Edits to a minibinder against a DUF995 domain-containing protein

The target is a DUF995 domain-containing protein from Paracoccaceae.

Target sequence: MRNFLLFLCLLVQPAWAQDKPISPAEFEALVMGRTLMYSSASGEYGAEEYLEDRRVRWSYLDGECTDGRWFDADDQVCFVYDGIDVPQCWKFYLRNDKLMARFENNPTSAELYETRRRDQPLFCYGPEIGV

Starting binder: QVTPAEERRGFIELRRAVRNLYRRHQDRLRPVYAEIRVMNRGSAAEATYAALEALGVDTSGLRAAVEAADSDLEKYELLREVVEALQ

Folding the sequences together gives this model.
């Protein structure tokens, strides 16, 4: 019956709606000592290096990095960057062993998707360094 | 003809300009930091308007110019020009 098939299709939840966010402790274990590349729906977006003592280095892939730290607040991973006075808080999810980050205070919700993990430091100045 | 690489570079330059605007005006832009932090190509215009309007800028003329633009690159350049004029 056509209506039964439509009802069955409506029971399929989006993969993100079924997931639970990982805890900040689980996040720390996954990212420590690594550099993660993130993309948005419109392609490569930025990269973050995760350092000891919850330090981070973020780049918008524009030849600059910003240093910061993260902390656990309200079961979210919150970041504060040098020169920026407002923390940003994210919930992280695992999808096919890759991180997805969702900004929880924005109704239009930005999502960032891990596209690569490396054990190497973030390279802030690109090929122009060491001309 | 505008290439995809030129459009990407235009967006990156706009995002940098809006981030620098935030750093100079954090006391007023704090309420819209979330929109600025997560701006992408699809939200670039609205995030920029939010920043400018929080500083008391009338964006009606800029909105009209952006709507009339022939490419995403032109939109980014129009937005960046206004942002950079505020110092």

All structures and binding effects described here are predicted, not measured.

1. The first candidate is Asn40Asp/Gly42Asp. The binder's loop residue Asn40 grazes target Ser40, Ser42 and Tyr45, while its Gly42, in helix 3, makes no lasting contact. Once the pair is introduced, the predicted interaction strengthens greatly, and this becomes the current lead. Asp40 hydrogen-bonds to both serines and rests against Tyr45, Asp42 brushes target Ser42, and binder Arg37 reaches target Phe103. A carboxylate suits serine hydroxyls, which may explain the gain, though neither edit is tested alone.

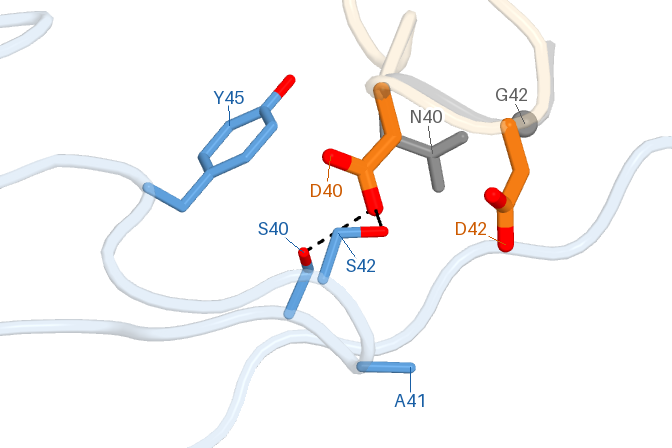
Asn40Asp/Gly42Asp near target Ser40, Ser42 and Tyr45, with old side chains gray, new ones orange and target residues blue. The close-ups each come from a single predicted structure, whose polar contacts are dashed; the text follows the consensus of the predictions, so the two can differ.

2. Arg15Ile/Arg19Ile replaces two helix 1 arginines lying against target Tyr60; Arg15 also hydrogen-bonds to the target backbone at Tyr45 and Tyr60. The computed verdict is strongly detrimental. No reliable binding arrangement emerges, perhaps because isoleucine lacks arginine's reach and hydrogen-bond donors.

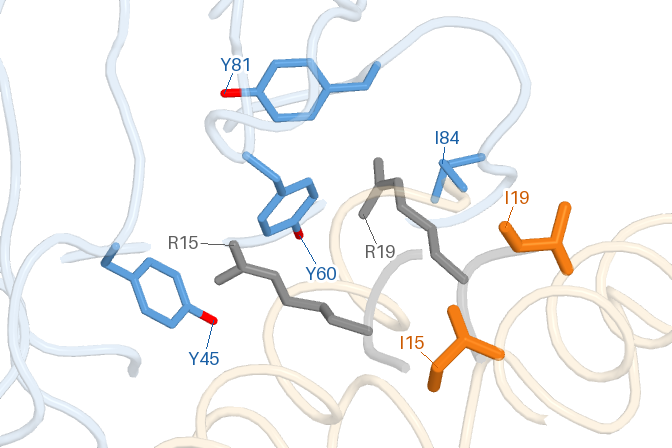
Arg15Ile/Arg19Ile overlaid on the lead's pose, near target Tyr45, Tyr60, Tyr81 and Ile84.

3. Arg23Asn/Arg30Gln also alters helix 1, where Arg23 touches target Ile84, and Arg30 pairs with target Asp85 and contacts Val86. In the model, this looks like a large step backward. The binder's placement becomes uncertain, plausibly because two positive charges are removed opposite an acidic surface.

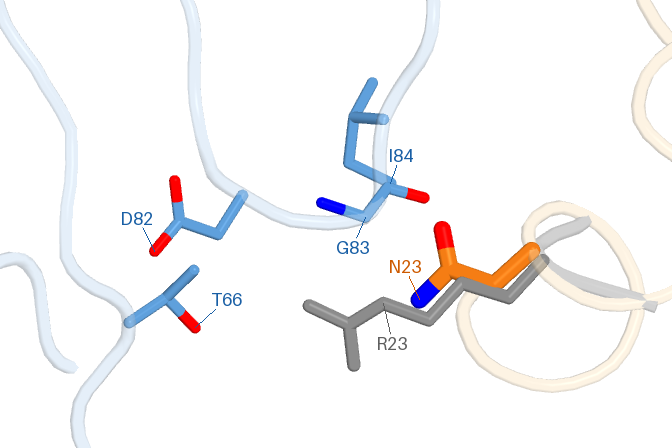
Arg23Asn overlaid on the lead's pose, near target Thr66, Asp82 and Ile84.

4. Glu35Arg/Asp40Glu changes a helix 2 residue that skims target Asn106 and the aspartate that holds the target serines. With both introduced, predicted binding weakens. Arg35 grazes target Thr108, and Glu40 touches target Ser40 but loses the serine hydrogen bonds and Tyr45 contact. Despite new contacts elsewhere, the longer acid probably fits this site poorly.

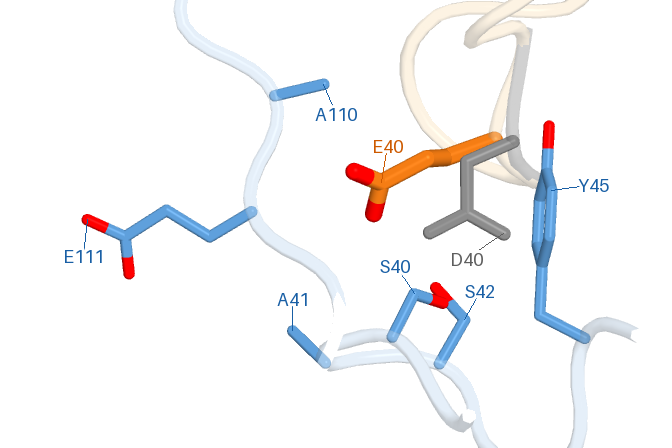
Asp40Glu near target Ser40, Ser42 and Tyr45.

5. In Arg30His/Asp42Glu, the old arginine contacts target Asp85 and Val86, and the aspartate lightly touches target Ser42. The predicted effect is severely detrimental. No dependable complex results; histidine, shorter and mostly neutral, may be unable to sustain the salt bridge to Asp85.

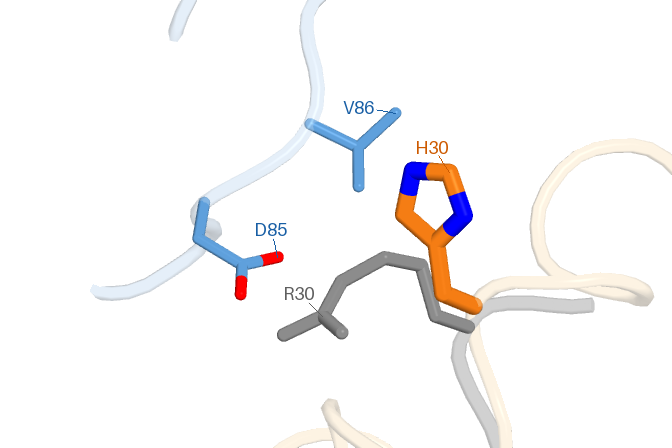
Arg30His beside target Asp85 and Val86.

6. Arg15Gln/Arg23Asp/Val38Ala edits the arginines facing target Tyr45, Tyr60 and Ile84, plus a helix 2 valine seated against target Phe103 and Ala110. The prediction looks like a major setback. With no trustworthy pose, lost hydrogen bonds, charge repulsion and reduced hydrophobic contact all remain possible causes.

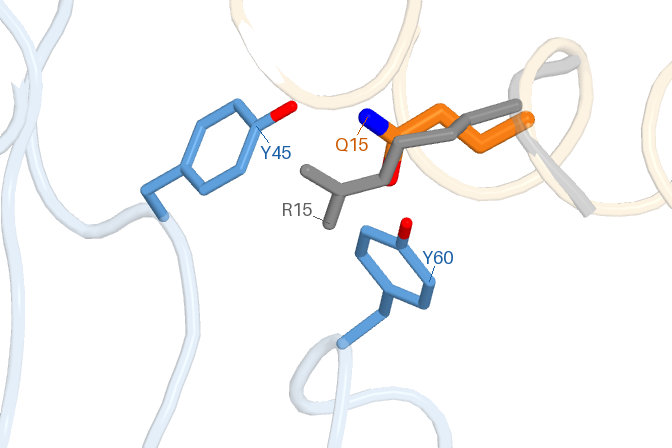
Arg15Gln overlaid on the lead's pose, near target Tyr45 and Tyr60.

7. Arg15Glu/Arg23His changes the same two arginines, one bonded to the target backbone and one against target Ile84. Once they are replaced, the modelled interaction weakens sharply. Its geometry is unresolved, but glutamate cannot donate hydrogen bonds as arginine does, and may be repelled by the target's acids.

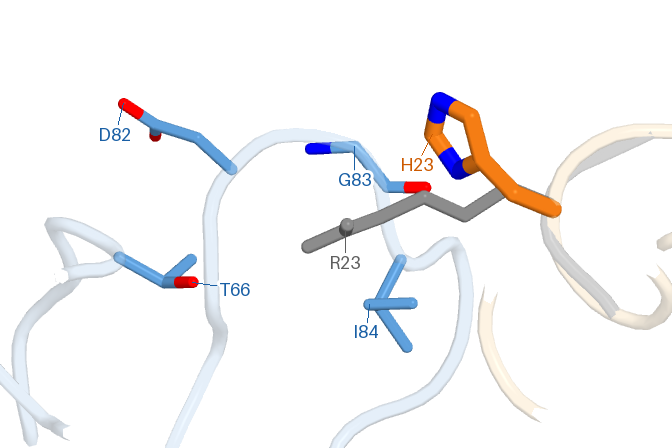
Arg23His overlaid on the lead's pose, near target Thr66, Asp82 and Ile84.

8. Arg15Leu alone replaces the side chain bonded to the backbone of target Tyr45 and Tyr60. The computed verdict is detrimental. Leu15 still lies against Tyr60, now joined by binder Arg8 and Ile12, but makes neither bond. Binder Arg37 also loses its bond to Tyr60, and Asp40 its contact with Tyr45. Nonpolar contact apparently cannot substitute for arginine's polar tip.

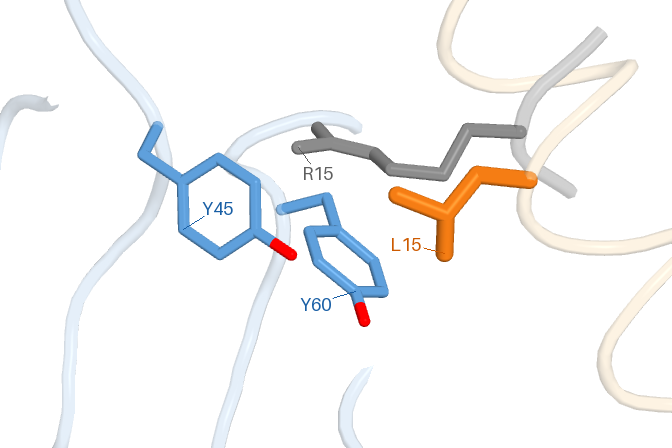
Arg15Leu beside target Tyr45 and Tyr60.

9. Arg9Lys/Arg16Leu/Gln26His spans helix 1. Arg9 grazes target Val131, Arg16 forms salt bridges with target Asp62 and Glu64, and Gln26 bonds to the target backbone at Gly83 and Asp85. As modelled, this looks like a long step backward. The binder cannot be placed with confidence, possibly because the polar links from positions 16 and 26 are disrupted.

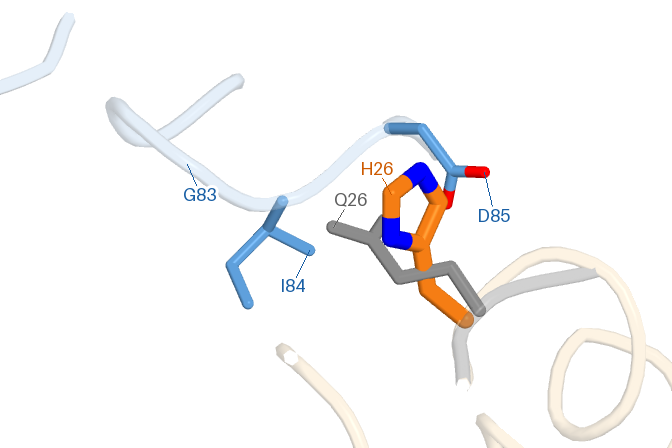
Gln26His overlaid on the lead's pose, near target Gly83, Ile84 and Asp85.

10. Arg15Ile/Arg30Met exchanges the arginine at target Tyr45 and Tyr60 and the one at target Asp85 and Val86. With these edits, predicted binding falls steeply. No clear pose remains, presumably because nonpolar side chains supply neither the hydrogen bonds nor the salt bridge.

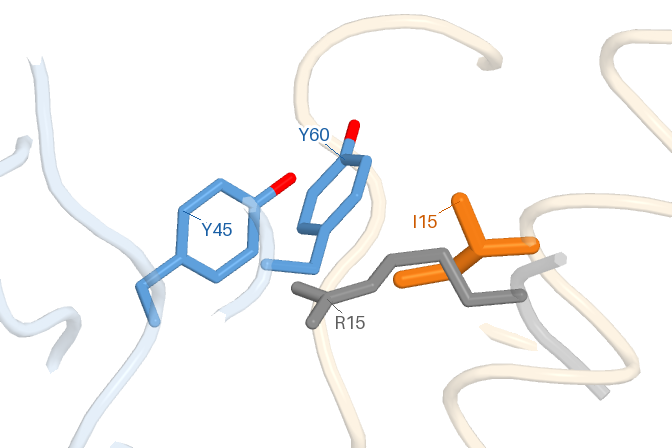
Arg15Ile beside target Tyr45 and Tyr60.

11. Tyr22Asn replaces a helix 1 tyrosine that leans on target Ile84 and hydrogen-bonds to Asp85. The predicted verdict is strongly detrimental. This single edit leaves the complex poorly defined, and asparagine is probably too short to serve both roles.

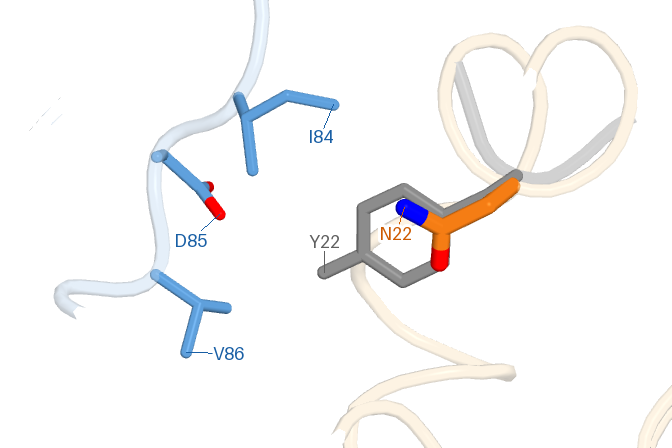
Tyr22Asn beside target Ile84, Asp85 and Val86.

12. Tyr22Trp/Met39Arg changes that tyrosine and a loop methionine whose backbone bonds to target Tyr45. This candidate looks far worse in the prediction. No convincing arrangement appears. Tryptophan is bulkier and lacks the hydroxyl, although Arg39 could also be responsible.

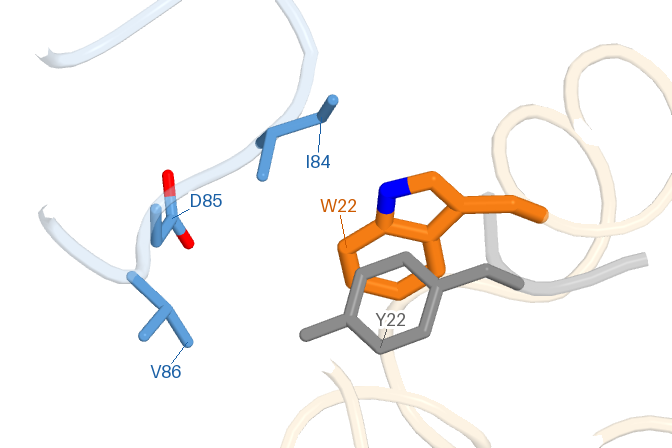
Tyr22Trp beside target Ile84, Asp85 and Val86.

13. Ile12Leu alters a helix 1 residue resting on target Asp62. Once it is introduced, the predicted interaction strengthens, making this the current lead. Leu12 keeps that contact, binder Arg19 and Arg23 gain salt bridges to target Glu64, and Arg37 gains a bond to target Tyr45, while some other contacts lapse. Leucine favors helices more than isoleucine does and may help seat this one.

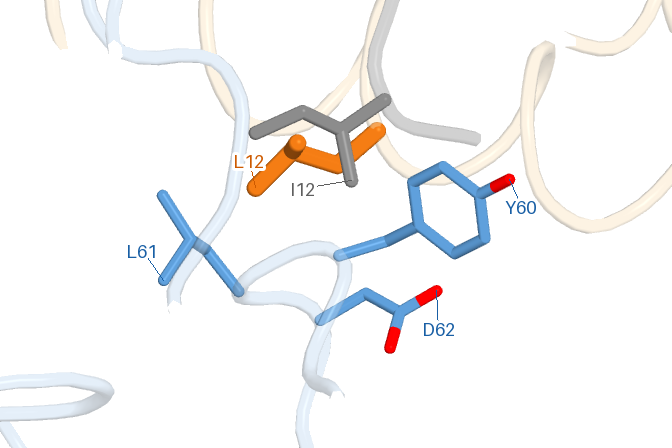
Ile12Leu near target Tyr60, Leu61 and Asp62.

14. Tyr33Trp/Arg37Val/Val38Leu reshapes helix 2. Tyr33 contacts target Ile84, Val86 and Gln88, Arg37 hydrogen-bonds to target Tyr45, Tyr60 and Gln88, and Val38 touches target Phe103. The computed verdict is beneficial, and all three edits join the current lead. Trp33 covers Val86, Gln88 and Phe103; Val37 retains a backbone bond to Tyr45 and touches Gln88; Leu38 meets target Trp90, Phe103 and Ala110. Hydrophobic coverage of these strands seems to outweigh the lost hydrogen bonds, but no single edit can be credited.

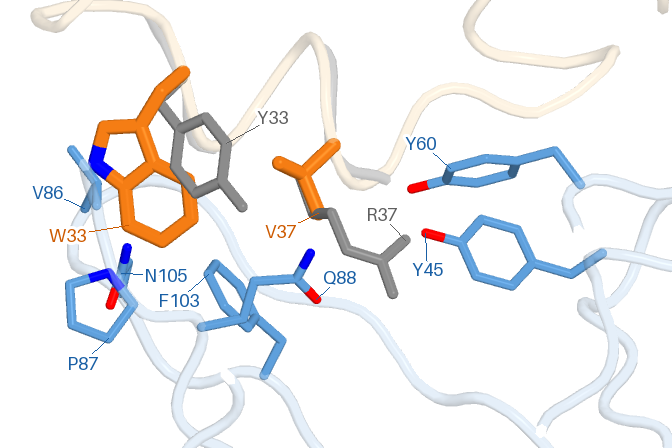
Tyr33Trp and Arg37Val near target Tyr45, Val86, Gln88 and Phe103.

15. In Arg8Leu/Arg15Ile/Glu35Lys, the old Arg8 skims target Glu44 and Leu61, Arg15 holds the target backbone, and Glu35 has no steady partner. The model indicates a large step backward. The pose is indeterminate, and the loss of Arg15 is a likely contributor, given candidate 8.

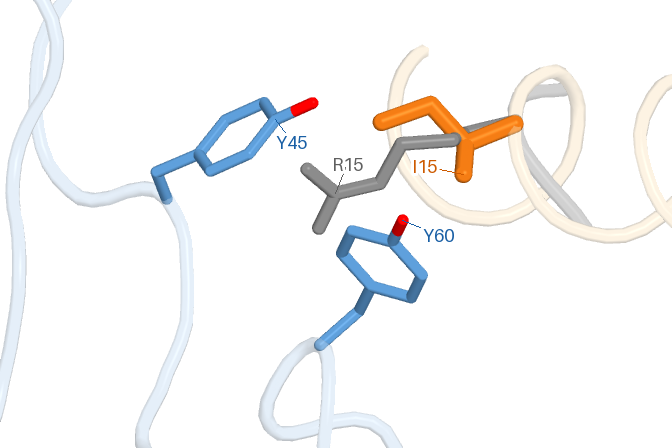
Arg15Ile near target Tyr45 and Tyr60.

16. Val37Leu/Leu38Val swaps the neighbors that touch target Gln88 and the patch of Trp90, Phe103 and Ala110, respectively. After the swap, predicted binding strengthens greatly, and this becomes the current lead. Leu37 bonds through its backbone to target Tyr45 and Tyr60, while Val38 retains Trp90 and Phe103. Binder Arg23 regains a salt bridge to target Glu64 lost in candidate 14, and binder Asp27 no longer crowds the like-charged target Asp85. The swap may let both helices settle more favorably.

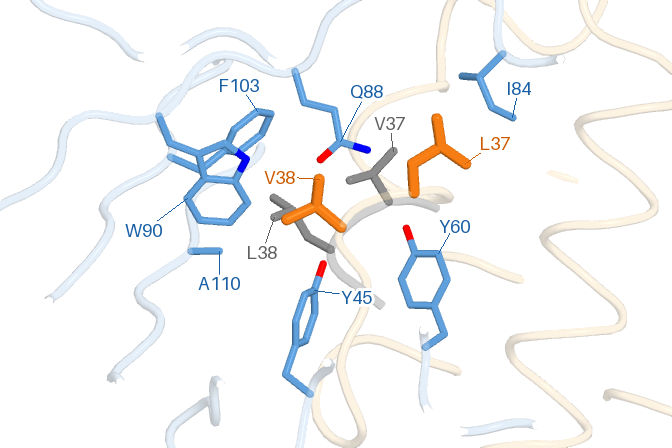
Val37Leu/Leu38Val near target Tyr45, Tyr60, Trp90 and Phe103.

17. Glu35Arg replaces a glutamate that now hydrogen-bonds to target Thr108. The predicted effect is inconsequential, so the current lead stays. Arg35 only brushes Thr108, suggesting that the bond matters little and that Asp40Glu was the costlier edit in candidate 4, albeit on a different background.

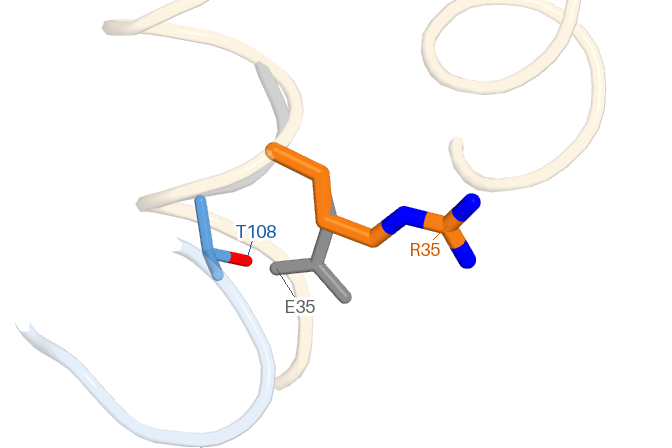
Glu35Arg beside target Thr108.

The best design is candidate 16, which carries Ile12Leu/Tyr33Trp/Arg37Leu/Asn40Asp/Gly42Asp relative to the start. Its interface is confidently modelled, and it is predicted to bind far better than the starting binder.

Final binder: QVTPAEERRGFLELRRAVRNLYRRHQDRLRPVWAEILVMDRDSAAEATYAALEALGVDTSGLRAAVEAADSDLEKYELLREVVEALQ

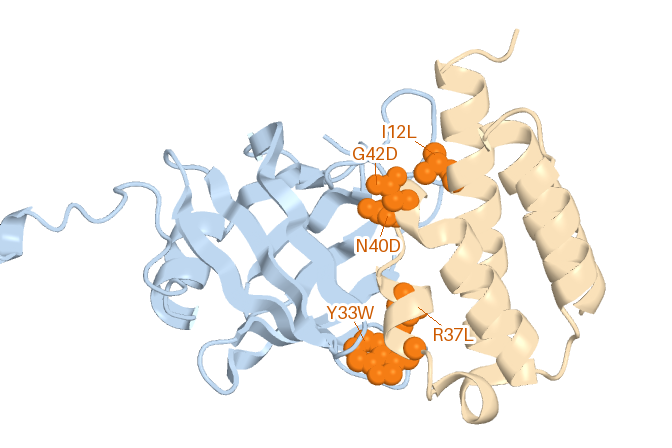
The final complex, with the target pale blue, the binder pale orange and side chains that differ from the start as orange spheres.

The predictions favor a positively charged helix 1 against the target's acidic loops, with binder Arg16, Arg19, Arg23 and Arg30 facing target Asp62, Glu64 and Asp85, and Gln26 bonding to the target backbone. These positions are tested only in combinations. Single edits give firmer support to binder Arg15, which reaches the backbone of target Tyr45 and Tyr60, to Tyr22, which spans target Ile84 and Asp85, and to leucine at position 12.

On helix 2, they favor hydrophobic Trp33, Leu37 and Val38 as a set, facing the target strands around Trp90 and Phe103, followed by a short aspartate at position 40 for the target serines. Position 35 tolerates either charge. The changes to avoid are stripping helix 1 of its interface arginines, replacing Tyr22 and, probably, lengthening Asp40.